# Reading an antibody interface with a Ner DNA-binding protein

The starting design is an antibody Fv modelled against a Ner winged helix-turn-helix DNA-binding domain-containing protein. Its light chain covers a partly aromatic patch, while its heavy chain meets a polar stretch and the basic tail.

Target: MDRANCPGWTVTEIKAALESEGWSCRQLSFSRGYASNAVQTALHRPYPLVEKIIAEVIGVSAFEIWPERYGKDGKPNRKAGRRSNKRSV

Starting design: VH: QVQLQQSGGGLVQPGGSMKIFCAASGFEFDLKDLDWVRQSPEKGLEWVAEINNKVLDYETYYAESVKGRFTITRDDSKSRMSLQMNSLRAEDTGIYYCSGEDFARRYWGQGTTVTVSS VL: DIQLTQTPLSLPVSLGDQASISCRSSQSLVLSNGENLLHWYLQKPGQSPKLLIYKASNLASGVPDRFSGSGSGTDFTLKISSVEAEDLGVYFCSQEFKRLTFGGGTKLEIK

Here is the predicted structure of the unmutated complex.
Amino acid sequence: MDRANCPGWTVTEIKAALESEGWSCRQLSFSRGYASNAVQTALHRPYPLVEKIIAEVIGVSAFEIWPERYGKDGKPNRKAGRRSNKRSV
Amino acid sequence: QVQLQQSGGGLVQPGGSMKIFCAASGFEFDLKDLDWVRQSPEKGLEWVAEINNKVLDYETYYAESVKGRFTITRDDSKSRMSLQMNSLRAEDTGIYYCSGEDFARRYWGQGTTVTVSS
Amino acid sequence: DIQLTQTPLSLPVSLGDQASISCRSSQSLVLSNGENLLHWYLQKPGQSPKLLIYKASNLASGVPDRFSGSGSGTDFTLKISSVEAEDLGVYFCSQEFKRLTFGGGTKLEIK
Repeated sequence: MDRANCPGWTVTEIKAALESEGWSCRQLSFSRGYASNAVQTALHRPYPLVEKIIAEVIGVSAFEIWPERYGKDGKPNRKAGRRSNKRSV
Repeated sequence: QVQLQQSGGGLVQPGGSMKIFCAASGFEFDLKDLDWVRQSPEKGLEWVAEINNKVLDYETYYAESVKGRFTITRDDSKSRMSLQMNSLRAEDTGIYYCSGEDFARRYWGQGTTVTVSS
Repeated sequence: DIQLTQTPLSLPVSLGDQASISCRSSQSLVLSNGENLLHWYLQKPGQSPKLLIYKASNLASGVPDRFSGSGSGTDFTLKISSVEAEDLGVYFCSQEFKRLTFGGGTKLEIK
């Protein structure tokens, strides 16, 4: 109901917010121990661990950015298929 | 563990064509962007081409020296990447590596030699 | 594209010597968090490149501590405190701050 009035953020808005914080998608991905495309992939497909990183940098909740990806309990609506935990190089 | 296994290659005449392959295991192939990097004594390591994952619409990018002659493709169902090389020139001679990232670490195949000579 | 210039191109050493290899970038590689996105690889004869140092100064897993990296911005250095036979080969710096590029390589060889 309230989602129809708060549709979340567009890809363009998210990228602009990241750039205002000094990050490209590629550089933020590498800074957090992910592959270069991780942040950009998360803009288009559910990727909960990377969504959390993006939300932290922007300073708003992941639910606010992607309301359609989260349930009432604040958890992802579906597992993003991957446990993409950061791994030592 | 990540493994990139290459095949194909060999000797080809100038103006000829060749296709080389890279089969991957040990990572989530469908989520990875993939690259070809070549190595020659004259130019060292040189990035050649990249193909994005499905989420990024399989977009392709090429070094200027190969644009229009080389085509990078992938088949996610087979966890395989390919490089079709047409109109080959002597300066295309080298060792071709497939490469990809798992997290922040870049992995490399074993290399495939392509020799363009009469 | 970001150019990486390595010096020297060839570095003859005796076993046990110190070795120092320089990499200069045409653009700053500093991330917004202050880290430098420059990596060092060793390529032994007949092998693909193997990661030694990531983000200028961090040793990759399994790399002995005789290797170290330093530098910031555009100027980076790889050092080997006491060269061993297994260290011989070609060293490359690389960056992915933008499109992947490599330094020209430094051949570490016995004199």

Numbering is sequential along each chain. All structures and outcomes here come from prediction rather than experiment. Each round alters the best design so far, called the template.

## Round 1

Heavy-chain Leu31 touches target Asn37 and Arg82; light-chain Leu37 rests on target Phe30. Does changing leucine 31 to isoleucine and leucine 37 to valine raise binding?

It doesn't; predicted binding falls. No reliable pose emerges to explain why.

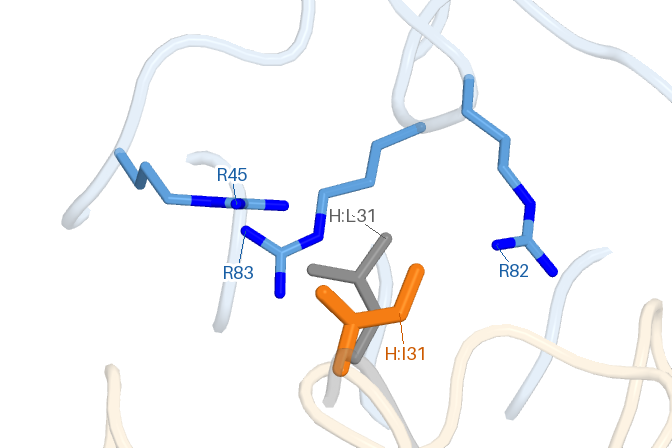
Heavy-chain leucine 31 (gray) to isoleucine (orange), with target Arg45, Arg82 and Arg83 (blue). Each close-up shows one of several predicted models, with close polar atoms joined by dashes; only those that persist from model to model count as bonds in the text.

## Round 2

Heavy-chain Ala104 shares a backbone hydrogen bond with target Gly33; light-chain Asn33 touches target Trp23. Do alanine 104 to methionine and asparagine 33 to isoleucine make a better binder?

No, a far poorer one is predicted. The pose is uncertain, though methionine may crowd the close backbone contact.

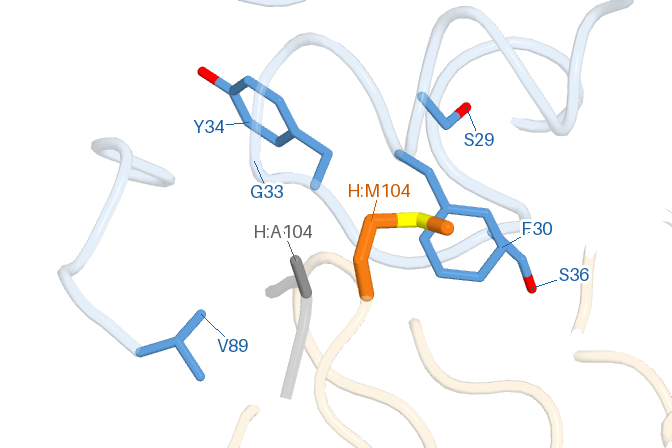
Heavy-chain alanine 104 to methionine, overlaid on the template's pose near target Gly33 and Tyr34.

## Round 3

Light-chain Ser32 hydrogen-bonds to target Gly22, and light-chain Tyr54 touches target Val89. Is it true that serine 32 to aspartate with tyrosine 54 to leucine would outperform the template?

False: it is expected to underperform badly, with no dependable pose to show why.

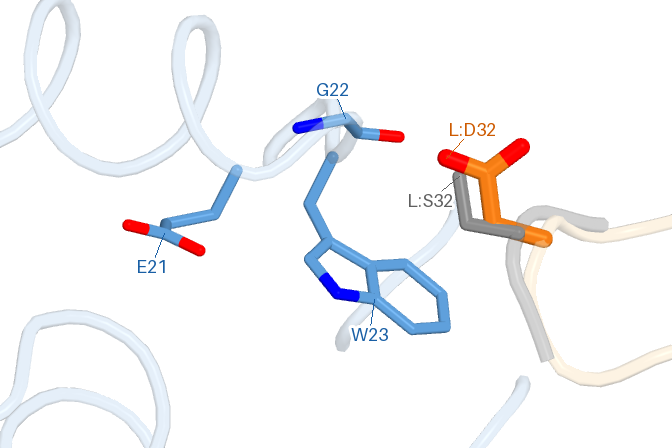
Light-chain serine 32 to aspartate, with target Glu21, Gly22 and Trp23.

## Round 4

Heavy-chain Leu31 lies against target Arg82, light-chain Leu31 against target Trp23, Gln27 and Ser31. Is heavy-chain leucine 31 to tyrosine with light-chain leucine 31 to phenylalanine worth synthesizing for tighter binding?

No, predicted binding is far worse. Contacts are unclear, but either ring might be too bulky.

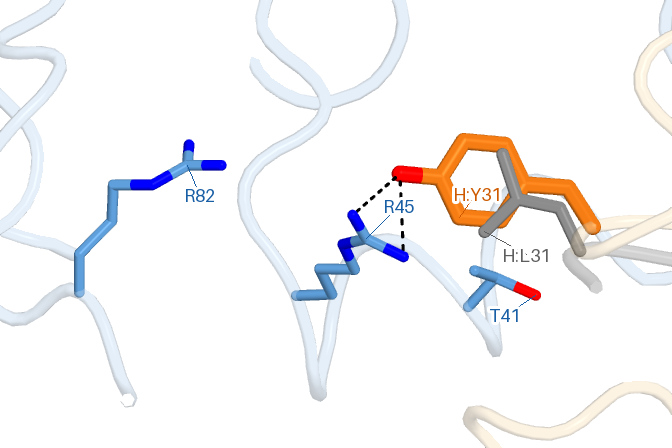
Heavy-chain leucine 31 to tyrosine, with target Thr41, Arg45 and Arg82.

## Round 5

Heavy-chain Asp30 has no consistent partner; light-chain Asn33 meets target Trp23. Does changing aspartate 30 to threonine and asparagine 33 to tyrosine strengthen binding?

It doesn't; computed binding drops sharply. The structure is too uncertain to interpret.

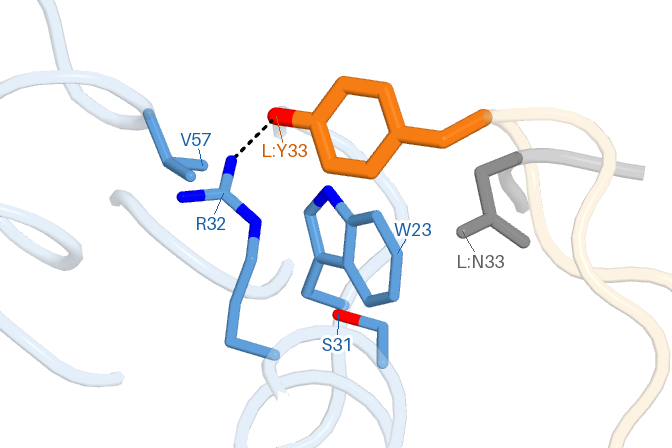
Light-chain asparagine 33 to tyrosine, with target Trp23, Ser31 and Arg32.

## Round 6

Heavy-chain Val55 nestles against target Thr41, His44 and Arg45, and heavy-chain Ala104 against target Gly33. Is the binder better with valine 55 to glutamine and alanine 104 to tryptophan?

No, it is modelled as poorer. Its placement is unresolved, but both sites may prefer compact residues.

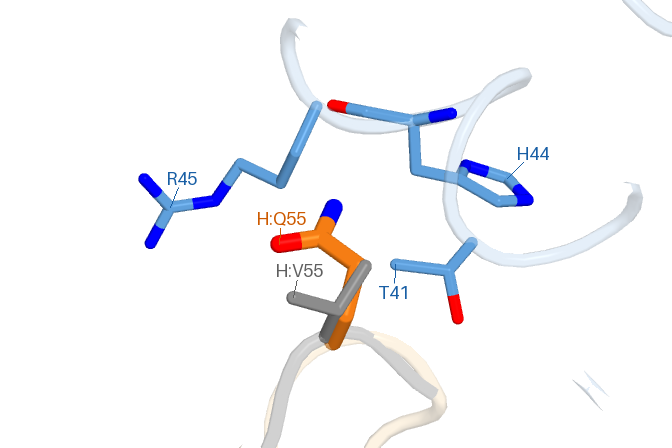
Heavy-chain valine 55 to glutamine, overlaid on the template's pose near target Thr41, His44 and Arg45.

## Round 7

Light-chain Asn33 and Phe97 touch target Trp23 and Gln27, respectively. True or false: asparagine 33 to aspartate with phenylalanine 97 to isoleucine would beat the template?

False: it is predicted to fall behind. Without trustworthy contacts, the cause stays open.

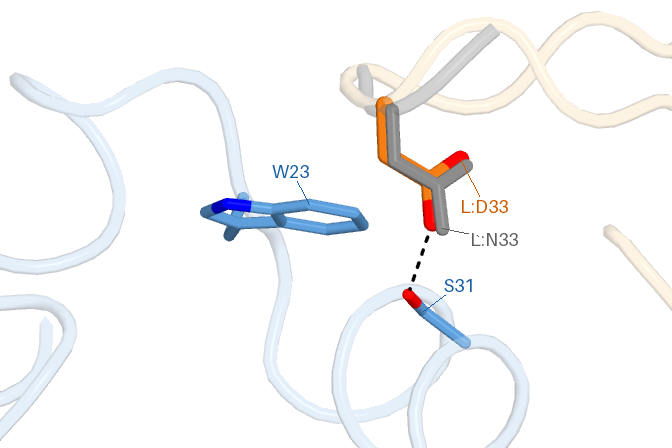
Light-chain asparagine 33 to aspartate, with target Trp23 and Ser31.

## Round 8

Heavy-chain Leu56 leans on target Gln40, light-chain Tyr54 on target Val89. Is leucine 56 to isoleucine with tyrosine 54 to alanine worth making?

No, weaker binding is expected. The pose is unsettled, though alanine plausibly gives up the ring's packing.

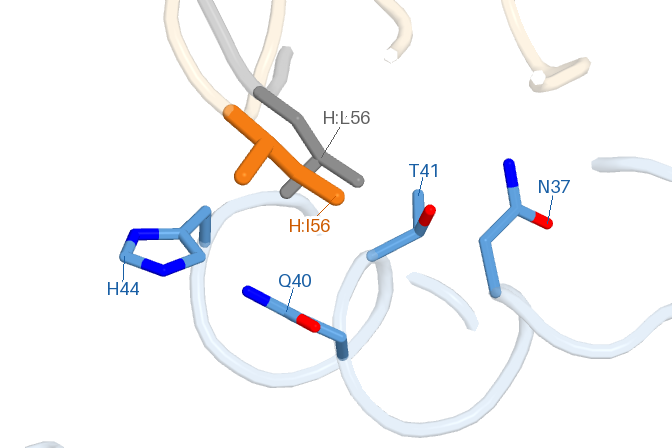
Heavy-chain leucine 56 to isoleucine, with target Gln40 and His44.

## Round 9

Light-chain Ala60 grazes target Val89; light-chain Glu96 forms a salt bridge with target Arg26. Do alanine 60 to methionine and glutamate 96 to glutamine raise binding?

They don't; modelled binding declines. New contacts are uncertain, but neutral glutamine cannot keep the salt bridge, a possible cause.

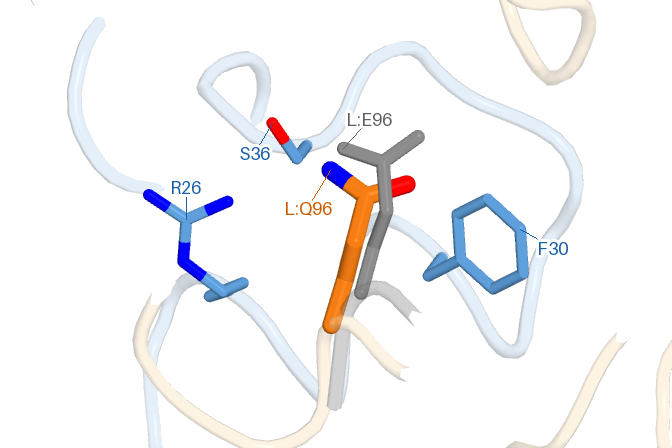
Light-chain glutamate 96 to glutamine, with target Arg26, Phe30 and Ser36.

## Round 10

Heavy-chain Val55 sits by target His44; light-chain Lys55 hydrogen-bonds to the target backbone at Phe30 and Ser31. Do valine 55 to leucine and lysine 55 to tyrosine give a better binder?

No, a poorer one is predicted, with no clear pose. Losing lysine's hydrogen bonds may contribute.

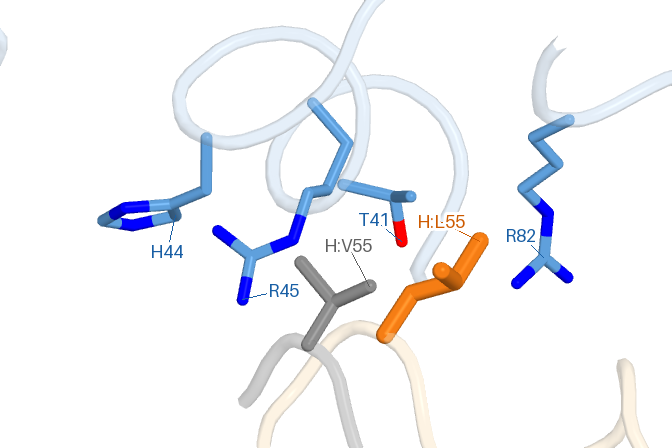
Heavy-chain valine 55 to leucine, with target Thr41, His44 and Arg45.

## Round 11

Heavy-chain Leu56 touches target Gln40; heavy-chain Phe103 lies along target Ser84 through Arg87 and bonds backbone to backbone with target Ala35. True or false: leucine 56 to phenylalanine with phenylalanine 103 to methionine would outperform the template?

False: computed binding is much weaker, and the structure is too doubtful to explain it.

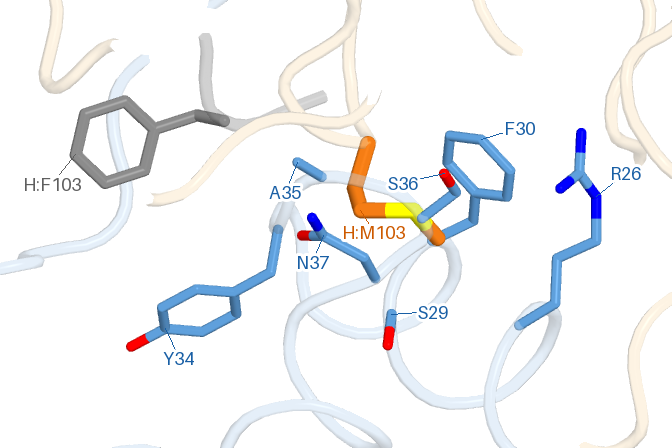
Heavy-chain phenylalanine 103 to methionine, overlaid on the template's pose near target Tyr34 and Ala35.

## Round 12

Heavy-chain Leu31 contacts target Asn37 and Arg82, while heavy-chain Lys32 only brushes that asparagine. Is leucine 31 to methionine with lysine 32 to asparagine worth synthesizing?

Likely yes: predicted binding improves, and both changes enter the template. Met31 keeps the backbone hydrogen bond to target Asn37 and touches target Gly81. Asn32 grazes target Ala35, Asn37 and Arg82. Removing a positive charge near the basic tail may help, though neither change is tested alone.

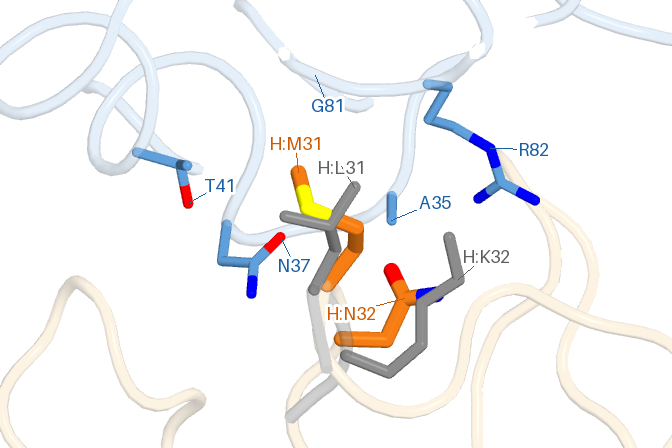
Heavy-chain leucine 31 to methionine and lysine 32 to asparagine, with target Asn37, Gly81 and Arg82.

## Round 13

Heavy-chain Met31 meets target Asn37 and Gly81; heavy-chain Phe103 now contacts the target's Tyr34, Ala35 and tail. Does changing methionine 31 to aspartate and phenylalanine 103 to glycine raise binding?

It does in the prediction, and both carry forward. Asp31 retains its backbone bond and rests against target Arg82, while Gly103 only skims target Gly33 through Ala35. Heavy-chain Ala104 and light-chain Lys55 each lose a hydrogen bond, and light-chain Arg99 approaches the like-charged target Arg26. These contacts hardly explain the gain; added negative charge or a more flexible loop might.

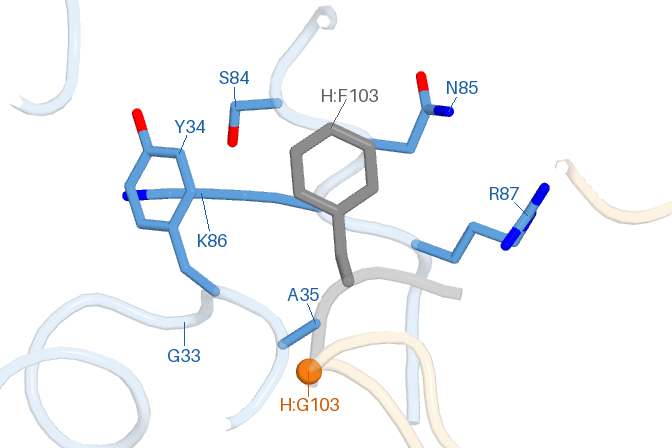
Heavy-chain phenylalanine 103 to glycine, with target Gly33 through Ala35 and Ser84 through Arg87.

## Round 14

Heavy-chain Asn53 brushes target Asn37 and Thr41; heavy-chain Asp102 forms a salt bridge with target Arg87. Is the binder better with asparagine 53 to phenylalanine and aspartate 102 to serine?

No, it is predicted to be far poorer. Phe53 settles against target Thr41, which heavy-chain Val55 no longer touches, and Ser102 has no stable partner. Crowding, lost negative charge or both may be responsible.

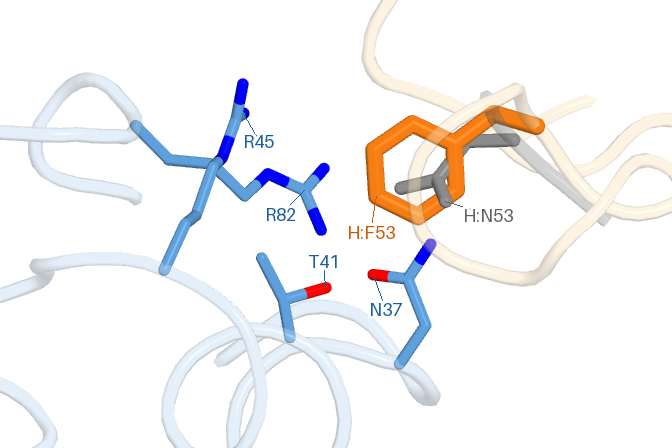
Heavy-chain asparagine 53 to phenylalanine, with target Asn37, Thr41 and Arg45.

## Round 15

Heavy-chain Asp102 pairs with target Arg87; light-chain Phe97 holds target Gln27 through packing and a backbone hydrogen bond. True or false: aspartate 102 to glutamate with phenylalanine 97 to glycine would beat the template?

False: the prediction is roughly a tie, so the template stays. Glu102 makes no lasting contact, and Gly97 grazes target Ser24, Arg26 and Gln27. The salt bridge may be dispensable while the charge remains, or light-chain Arg99 moving away from target Arg26 may offset the losses.

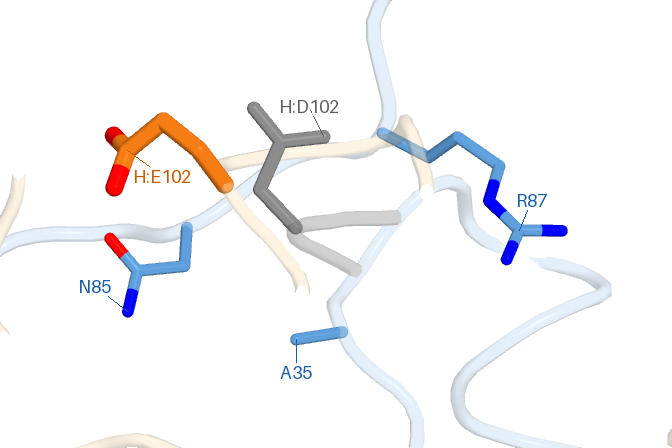
Heavy-chain aspartate 102 to glutamate, with target Ala35, Asn85 and Arg87.

## Round 16

Heavy-chain Glu28 forms a salt bridge with target Arg83; heavy-chain Asp33 hydrogen-bonds to target Asn37. Is glutamate 28 to aspartate with aspartate 33 to proline worth making?

Likely yes: tighter binding is predicted, and both are kept. Asp28 preserves the bridge and adds packing against that arginine, while Pro33 rests on target Asn37. Heavy-chain Asn52, Asn53 and Ala104 gain hydrogen bonds to target Asn37, Thr41 and Gly33, respectively. Proline restricts the backbone and aspartate shortens the reach, so together they may seat the loops better.

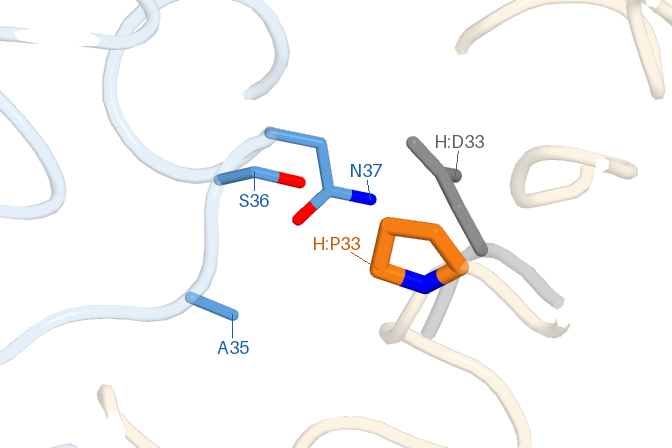
Heavy-chain aspartate 33 to proline, with target Ala35, Ser36 and Asn37.

## Round 17

Heavy-chain Asp102 and light-chain Glu96 form salt bridges with target Arg87 and Arg26, respectively. Do aspartate 102 to serine and glutamate 96 to tyrosine raise binding?

They don't; predicted binding falls steeply. Ser102 finds no steady partner, while Tyr96 lies against target Arg26, Phe30 and Ser36. Heavy-chain Ala104 and light-chain Lys55 each lose a hydrogen bond. Packing probably cannot replace two acids facing so basic a surface.

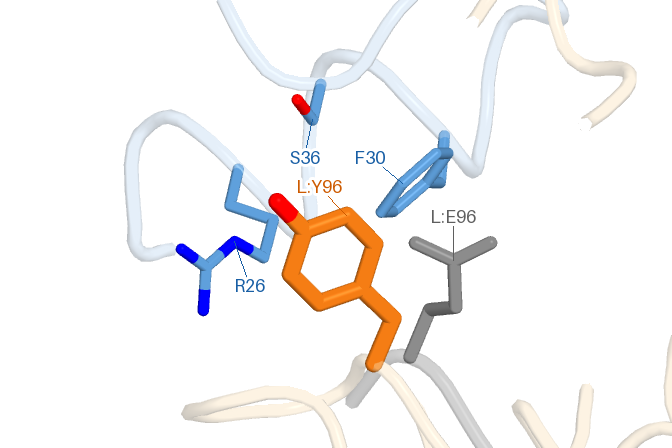
Light-chain glutamate 96 to tyrosine, with target Arg26, Phe30 and Ser36.

## What this target wants

The best design comes from round 16 and is predicted to bind far better than the start, with a confidently modelled interface. It carries heavy-chain Asp28, Asp31, Asn32, Pro33 and Gly103, with the light chain unchanged.

Final design: VH: QVQLQQSGGGLVQPGGSMKIFCAASGFDFDDNPLDWVRQSPEKGLEWVAEINNKVLDYETYYAESVKGRFTITRDDSKSRMSLQMNSLRAEDTGIYYCSGEDGARRYWGQGTTVTVSS VL: DIQLTQTPLSLPVSLGDQASISCRSSQSLVLSNGENLLHWYLQKPGQSPKLLIYKASNLASGVPDRFSGSGSGTDFTLKISSVEAEDLGVYFCSQEFKRLTFGGGTKLEIK

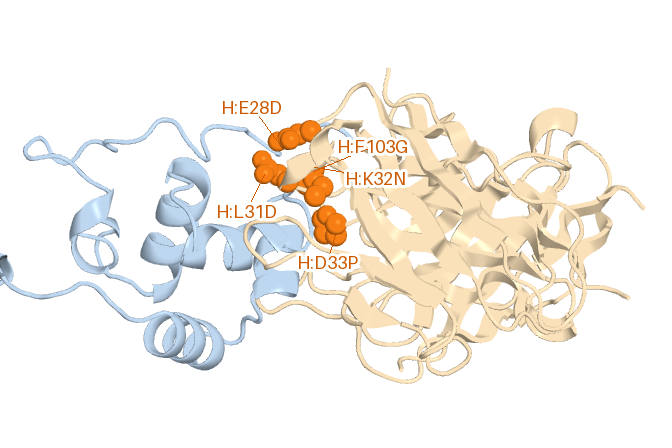
The whole complex, with the target pale blue, the binder pale orange and side chains that differ from the start as orange spheres.

The predictions favor acids facing the target's arginines: heavy-chain Asp28 at Arg83, Asp31 at Arg45 and Arg83, Asp102 at Arg87, and light-chain Glu96 at Arg26.

Along the target's polar stretch, they favor compact residues and hydrogen bonds. Heavy-chain Gly103 and Ala104 meet the target's backbone, heavy-chain Glu101 bonds to target Ser36, and heavy-chain Pro33, Asn52, Asn53 and Val55 fit around target Asn37 and Thr41. Light-chain Leu31, Asn33 and Leu37 cover target Trp23 and Phe30, while light-chain Lys55 bonds to the nearby target backbone.

Because changes come in pairs, single-position lessons are tentative. Still, the predictions argue against neutralizing heavy-chain Asp102 or light-chain Glu96, enlarging heavy-chain Asn53, Val55 or Ala104, and replacing light-chain Asn33 or Tyr54.